Interviewer: The target is an HNH endonuclease signature motif containing protein from Weeksellaceae.

Target sequence: MKTKYIKVSVSEKLISAVSKIFNNRPLLISGDCIEWTLFKDKCGYGMMRSNGKVWRAHIFIYTKFYKKELNGLFVLHKCDNPKCVNPEHLFLGTQKDNNIDKMMKGRSKTGKTSKYRFVCYRKDTGKWRVVRTENGINKNYGQFETELEAWDYVQKNILTKQKQNHESGRE

Starting binder sequence: SAANRLYRMFRRRLKEAGYEKEIAQLDRIAENEDFTIEDIRSFFGDEGDDPIGPLFRDVYREFERLQQ

The predicted pose of the binder on its target:
């Protein structure tokens, strides 16, 4: 019996369009993300100059790809990957939407007690639980002594089909 | 290292020309001890009406000559 993995890839047409807008700056395809590989700020957003102006790369690509003025709106990531510049992973929101997005990305659907997806605190045990809703059913993946141990489990075991991002950064 | 040589050459030219904002940007790139030539080149080598691009390209041409 063989398990088949469904690969999610970025279309060649999209890669070409993005690469052209970035004037062939080096990019990395990581699952369905297109990742910035050059200078980044402390939050992990790509940084670039164009015509004497400093841009965050995801804002630049959104603006140029969709040919759209932001008018004070924020460019947010559907993928939660700050170095991603795939315009299909980006959307506009207000300051309120940005604050909500930060809260939701910091918490699972069951984890209002944690900023990390799928992680919640259990008052009855004093431990951190990893829970994910699958097909309408909450599935418990285990309990951990600390919030960060639970988050490490999520990244290694739940998010492995996609790129993995560690909140503390990468080595 | 080669990246540090490029950094120092370009920084000197920016200082001589009085581009203080660009010095700050360059110094931020160099704060990462693993910064590369491409980090600098990609950030400052932009084509357009910006006067920094031509200045960088002049520095980079001299840098390449000295590497040979």
């Amino acid at each position: 019996m063989k398990t088949k993995y469904i690969k999610v890839s970025v279309s060649e047409k999209l890669i070409s369009a993005v690469s052209k807008i970035f004037n062939n700056r080096p990019l990395l395809i990581s699952g369905d993300c297109i990742e910035w590989t050059l200078f980044k700020d402390k939050c992990g957003y790509g940084m670039m100059r164009s015509n004497g102006k400093v841009w965050r790369a995801h804002i630049f690509i959104y603006t140029k790809f969709y040919k759209k003025e932001l008018n004070g709106l924020f460019v947010l990531h559907k993928c939660d990957n700050p170095k991603c510049v795939n315009p299909e992973h980006l959307f506009l929101g207000t300051q309120k939407d940005n604050n909500i997005d930060k809260m939701m990305k910091g918490r699972s659907k069951t984890g209002k007690t944690s900023k990390y997806r799928f992680v919640c605190y259990r008052k009855d045990t004093g431990k951190w639980r990893v829970v994910r809703t699958e097909n309408g059913i909450n599935k418990n993946y285990g309990q951990f002594e600390t919030e960060l141990e639970a988050w490490d489990y999520v990244q290694k075991n739940i998010l492995t089909k996609q790129k993995q991002n560690h909140e503390s950064g990468r080595e | 290292s080669a990246a540090n040589r490029l950094y120092r050459m370009f920084r000197r030219r920016l200082k001589e020309a009085g581009y203080e904002k660009e010095i700050a940007q360059l110094d931020r790139i160099a704060e990462n001890e693993d910064f590369t030539i491409e980090d600098i080149r990609s950030f400052f080598g932009d084509e357009g009406d910006d006067p920094i691009g031509p200045l960088f390209r002049d520095v980079y041409r001299e840098f390449e000559r000295l590497q040979q």

Every structure and outcome here comes from a computer model, plausible but untested by experiment.

If we introduce S42->G, D46->M and E47->D into the binder, should we expect it to improve?

Designer: Yes, improvement is expected. G42, in the binder's third helix, keeps serine's backbone hydrogen bond to target R25. In the following loop, D46 lay against target S50 and bonded to the backbone of N51, whereas M46 packs on target R25 and makes a backbone hydrogen bond with N23. D47, replacing a glutamate that only grazed target N51, takes over at S50 and bonds to the backbone of N51 and G52. Binder E38 loses its packing on target L38. The loop's wider reach may explain the gain, though no single substitution can be credited. All three enter the running best.

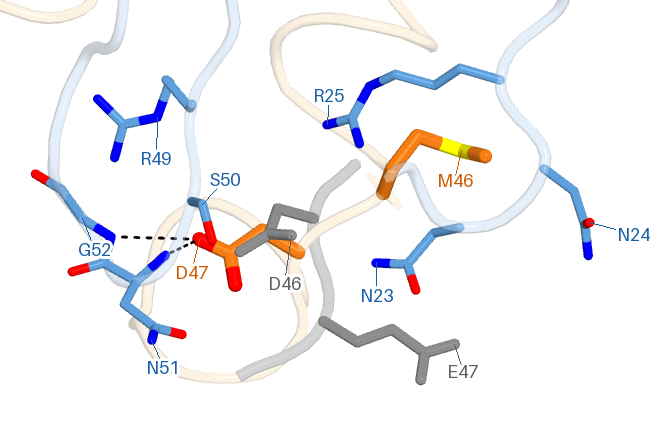
D46->M and E47->D near target N23, R25 and S50 to G52, with old side chains gray, new ones orange and target residues blue. In every panel, a dashed line is a polar contact in that particular model; the text goes by what most predictions agree on, which may be fewer bonds.

Interviewer: Would F43->Y make it bind any differently from the running best?

Designer: Yes, more strongly, by prediction. In the third helix, F43 packed against target F39, M47, M48, R49 and V54. Tyrosine keeps the ring and all that packing except V54, while binder R28 loses contact with target F39. No new hydrogen bond appears for the hydroxyl, so the contacts don't explain the gain. Y43 is carried forward.

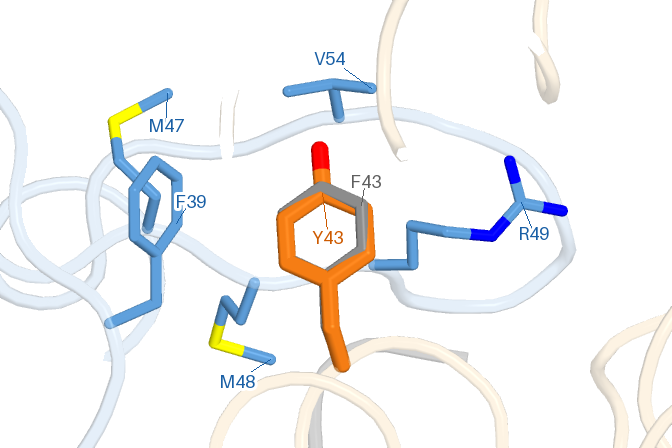
F43->Y among target F39, M47, M48, R49 and V54.

Interviewer: If E38->R, D39->F and Y43->W were the only differences from the running best, would binding stay the same?

Designer: No, predicted binding falls sharply, and the model cannot place the binder reliably. In the third helix, E38 only brushed target L38, but D39 packed on target F39 and hydrogen-bonded to its backbone, a bond a phenylalanine side chain cannot make. Tryptophan may also be too bulky for the space Y43 fills. The blame can't be divided, and none is kept.

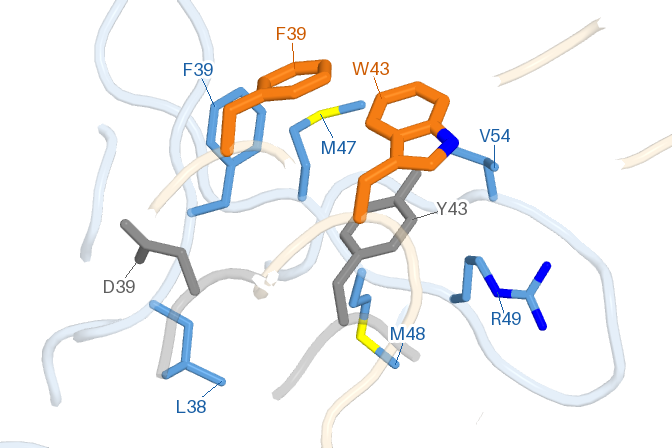
Y43->W and D39->F near target L38, F39, M47 to R49 and V54.

Interviewer: Give me a call on F44->K: keep, cut or indifferent?

Designer: Cut; predicted binding is far worse, with no dependable arrangement of the complex. Binder F44, in the third helix, lay against target R49. An aromatic ring suits arginine's flat, charged end, whereas lysine probably gives up that packing and brings a repelling positive charge.

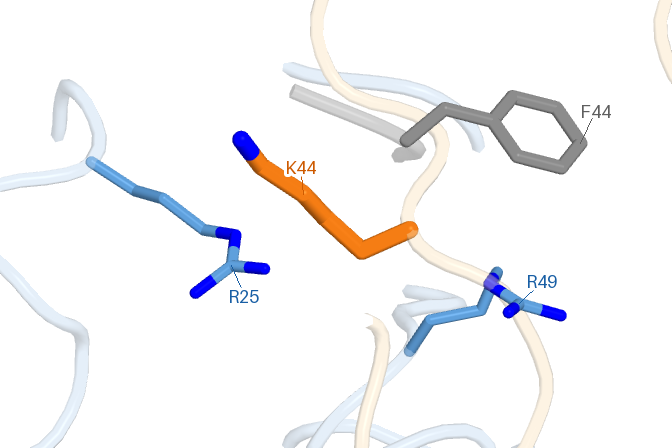
F44->K near target R25 and R49, with the variant laid onto the earlier design's pose.

Interviewer: Is Y43->L harmful or helpful?

Designer: Very harmful, the predictions suggest. The binder's tyrosine spanned target F39 and the strand from M47 to R49, and with leucine no convincing complex emerges. Leucine is hydrophobic but shorter and branched, so this patch may need the breadth of a ring. Y43 stays.

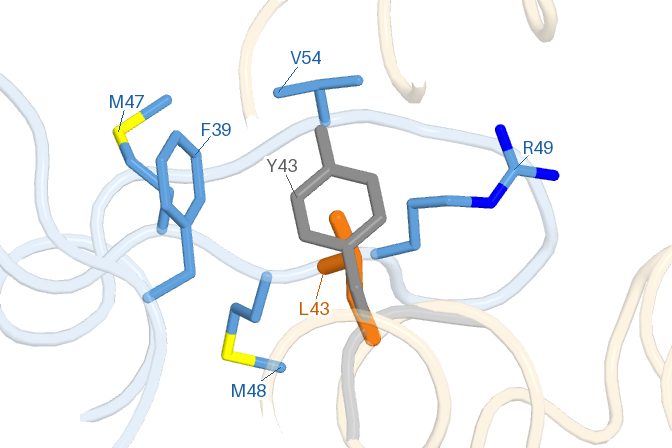
Y43->L near target F39, M47 to R49 and V54, with the variant laid onto the earlier design's pose.

Interviewer: Should we expect D50->S to improve the binder?

Designer: No, expect a steep decline. The binder's loop residue D50 formed a salt bridge with target R49. Serine is short and uncharged, and only skims target R49, N51 and G52. Binder D47 now packs on R49, but that apparently can't replace the lost charge pair, so D50 stays.

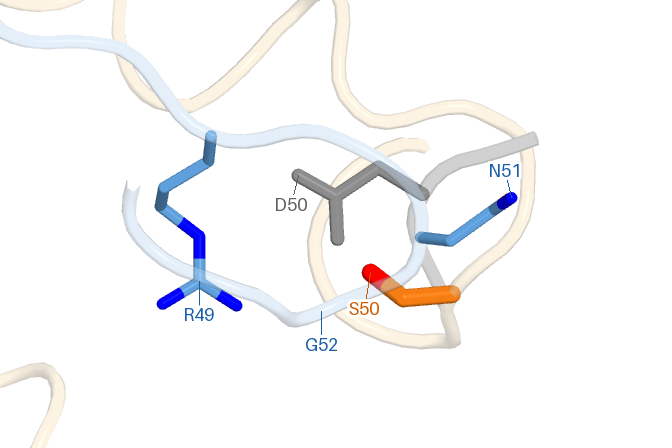
D50->S near target R49, N51 and G52.

Interviewer: Would Q25->K, I29->V and P51->L together change how it binds?

Designer: Yes, it is predicted to bind far more weakly, with no clear placement on the target. In the binder's second helix, Q25 hydrogen-bonded to target R49 and touched V54, and I29 packed on target F39. In the loop, P51 rested on target N51. Lysine could repel the arginine, valine has less reach, and losing proline may loosen the loop. Any of these could contribute, and all are dropped.

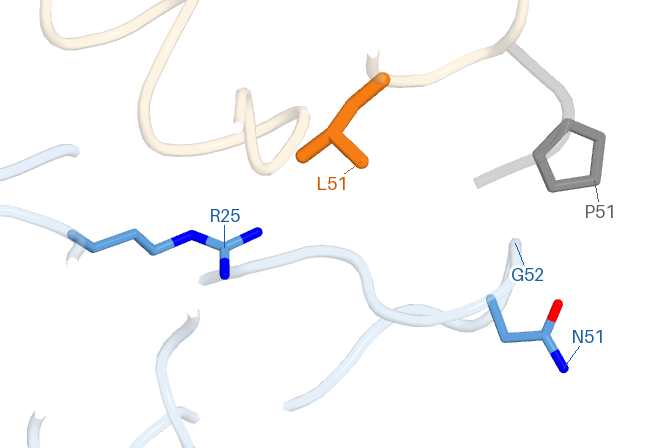
P51->L near target R25, N51 and G52, with the variant laid onto the earlier design's pose.

Interviewer: With D39->Y, D49->R and I52->A as the only differences, would binding hold steady?

Designer: No, it is expected to drop heavily, and the binder's position becomes uncertain. Binder D39 bonded to and packed on target F39, while D49 in the loop and I52 in the fourth helix only lightly touched target N51 and R49, respectively. Losing the aspartate's hydrogen bond could matter, as could adding positive charge near an arginine-bearing surface, but this variant can't separate the causes. The running best stands.

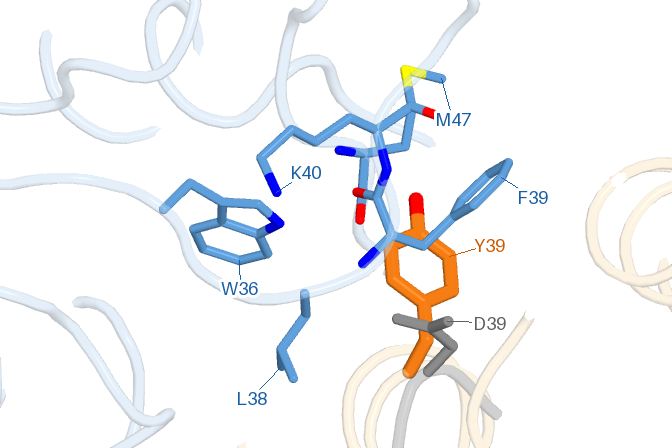
D39->Y near target W36, L38, F39, K40 and M47, with the variant laid onto the earlier design's pose.

Interviewer: What's your call on G53->A?

Designer: Keep; predicted binding improves. Position 53 is in the binder's fourth helix, and neither glycine nor alanine makes lasting contact with the target, so contacts offer no explanation. Alanine favors helices more than glycine does, and may steady this one just after the binding loop. A53 joins the running best.

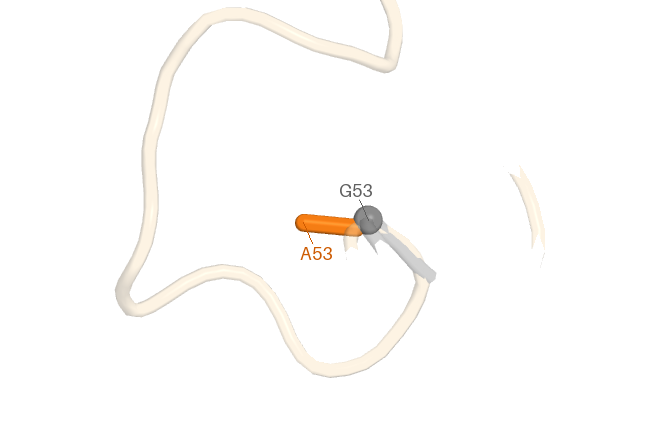
G53->A, with no target residue close enough to be drawn.

Interviewer: Are I29->M, F44->Q and M46->A harmful or helpful as a set?

Designer: Strongly harmful in the model, which finds no trustworthy complex. Binder I29 packed on target F39, F44 on R49, and M46 on R25, alongside its backbone bond with N23. Glutamine removes the ring, alanine removes most of a side chain, and methionine is floppier than isoleucine. Lost packing is a plausible cause, though I can't pin it on one position. None is kept.

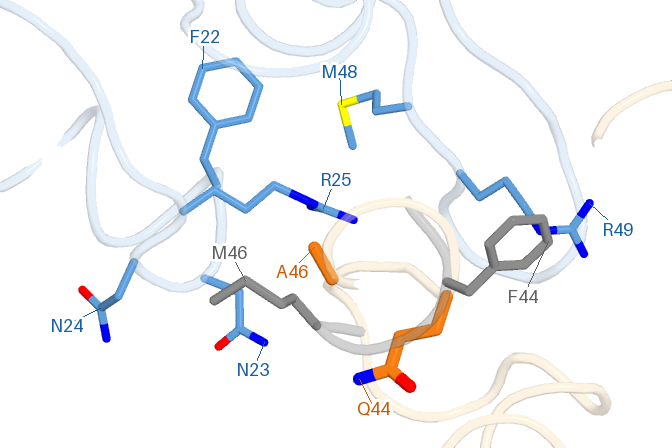
M46->A and F44->Q near target F22 to R25, M48 and R49.

Interviewer: If we introduce Y43->I, should we expect improvement?

Designer: No, expect a large decline. Where tyrosine covered target F39 and M47 to R49, isoleucine leaves the binder without a reliable fit. Taken with leucine, that suggests hydrophobicity alone is insufficient and a flat aromatic face matters. Y43 remains.

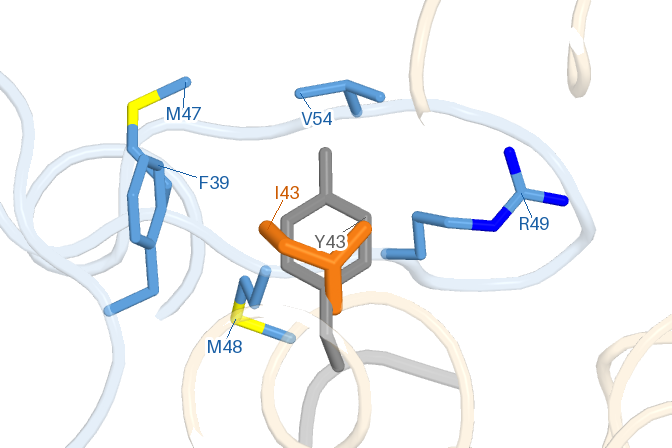
Y43->I near target F39, M47 to R49 and V54.

Interviewer: Would P51->E bind any differently from the running best?

Designer: Yes, more weakly, according to the model. The binder's proline packed on target N51, and glutamate makes no persistent contact. Proline also restricts the backbone, which may help position neighboring D50. We stay with P51.

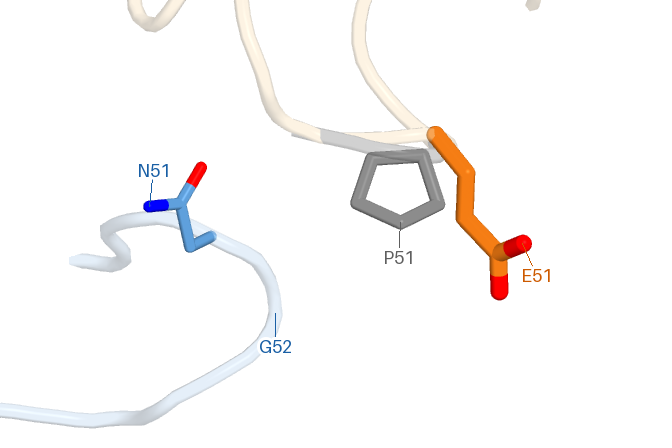
P51->E near target N51 and G52.

Interviewer: If only G42->E, M46->W and D47->N differed, would binding remain the same?

Designer: No, predicted binding decreases greatly. Binder E42 keeps the backbone bond to target R25 and adds packing on L38. But W46 only grazes target N23 and R25, which methionine engaged, and N47 loses aspartate's hydrogen bonds to target S50 and the N51 backbone. Binder D50 gains packing on target N51 and G52, while binder D39 and P51 lose theirs on target F39 and N51. The loop seems to sit less well, though no substitution is isolated. All are discarded.

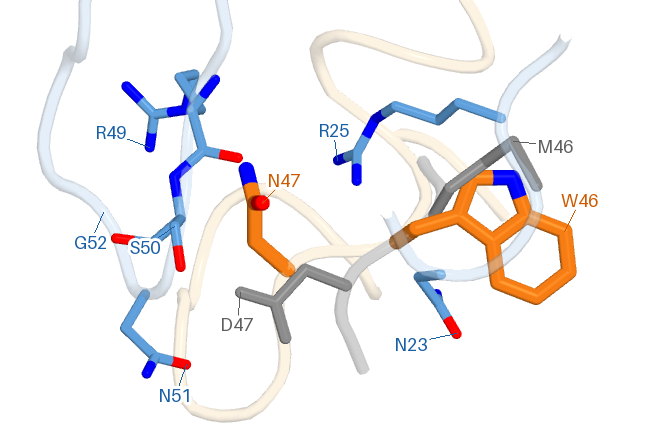
M46->W and D47->N near target N23, R25 and R49 to G52, with the old binder laid onto the new pose.

Interviewer: Keep, cut or indifferent on D50->Q?

Designer: Cut; binding is predicted to worsen greatly. Neutral glutamine packs on target N51 and G52 but loses the salt bridge to R49. Binder D47 picks up a salt bridge with that arginine, and its bond to target S50 shifts to the backbone. Binder P51 and I52 lose their packing on target N51 and R49. Together with the serine result, this suggests the charge is best supplied from position 50.

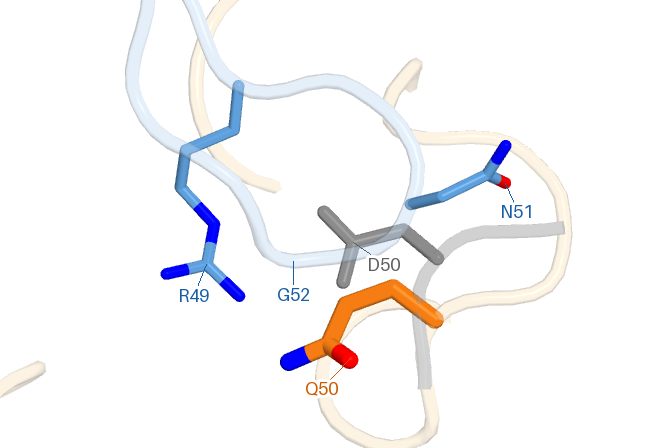
D50->Q near target R49, N51 and G52.

Interviewer: Is Y43->F harmful or helpful?

Designer: Neither, apparently; predicted binding is about the same. Phenylalanine keeps the packing on target F39 and M47 to R49 and regains V54. Tyrosine came out ahead before A53 was present, so its advantage looks uncertain or dependent on context. The shared ring is probably what counts. The running best keeps Y43.

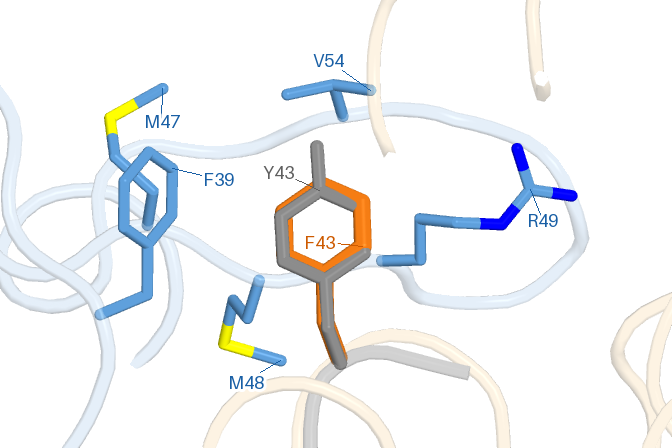
Y43->F among target F39, M47 to R49 and V54.

Interviewer: Should we expect E38->D, Y43->N and D50->K to improve things?

Designer: No, expect a severe decline, with no credible docking. Binder E38 had little contact with target L38, but asparagine removes the ring covering target F39 and M47 to R49, and lysine puts a like charge where D50 paired with R49. Earlier single substitutions make positions 43 and 50 the likelier culprits. None is carried forward.

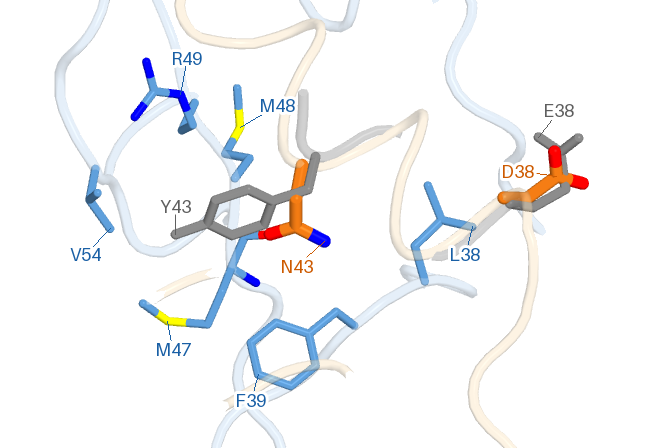
Y43->N and E38->D near target L38, F39, M47 to R49 and V54, with the variant laid onto the earlier design's pose.

Interviewer: Would G42->D alter binding relative to the running best?

Designer: Yes, predicted binding is much weaker, and the complex is no longer well defined. Binder G42 made a backbone hydrogen bond to target R25. Serine and glutamate both kept that bond, so a side chain can fit. Aspartate may hold its charge awkwardly close to the backbone or weaken the helix, but the contacts don't settle it. G42 stays.

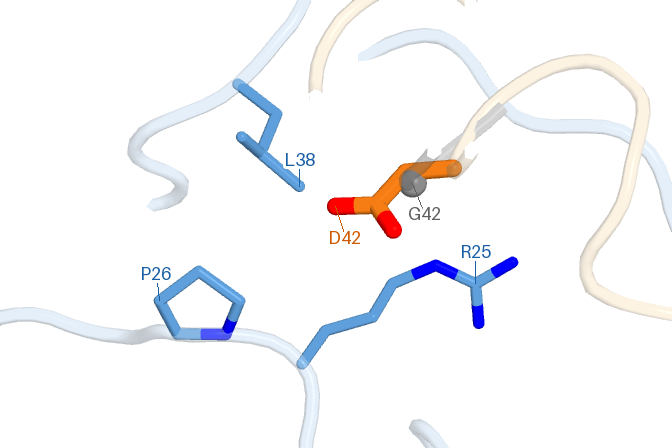
G42->D near target R25, P26 and L38.

Interviewer: Which design is best overall?

Designer: The one carrying S42->G, F43->Y, D46->M, E47->D and G53->A. It is predicted to bind far better than the start, with a confidently modelled interface.

Its sequence is: SAANRLYRMFRRRLKEAGYEKEIAQLDRIAENEDFTIEDIRGYFGMDGDDPIAPLFRDVYREFERLQQ

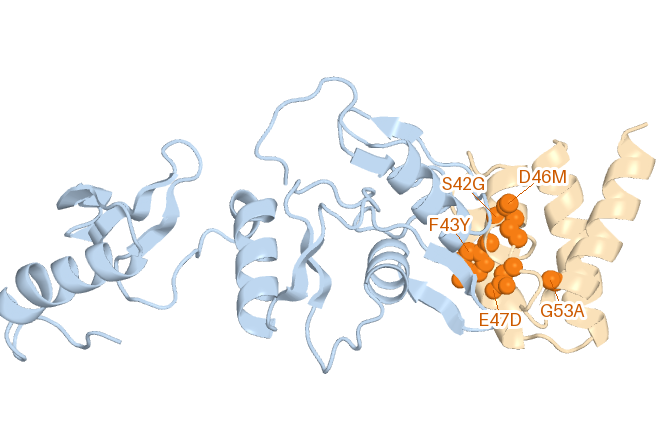
The whole final complex, with the target pale blue, the binder pale orange and side chains that differ from the start as orange spheres.

Interviewer: What does this target want from a binder?

Designer: The predictions favor surrounding target R49, with binder E22 and D50 forming salt bridges, Q25 a hydrogen bond, and Y43, F44 and I52 packing against it. The firmest preferences are aspartate at 50, phenylalanine at 44, and tyrosine or phenylalanine at 43, whose ring also covers target F39, M47 and M48. Binder R28, I29 and D39 meet target F39 too, though their separate contributions are untested.

Around that core, the predictions favor G42 and M46 against the target's N23 to R25 loop and D47 bonding to target S50 and N51, supported only as a group. They also favor proline at 51 and helix-friendly alanine at 53. They argue against leucine or isoleucine at 43, lysine at 44, aspartate at 42, glutamate at 51, and removing the negative charge at 50.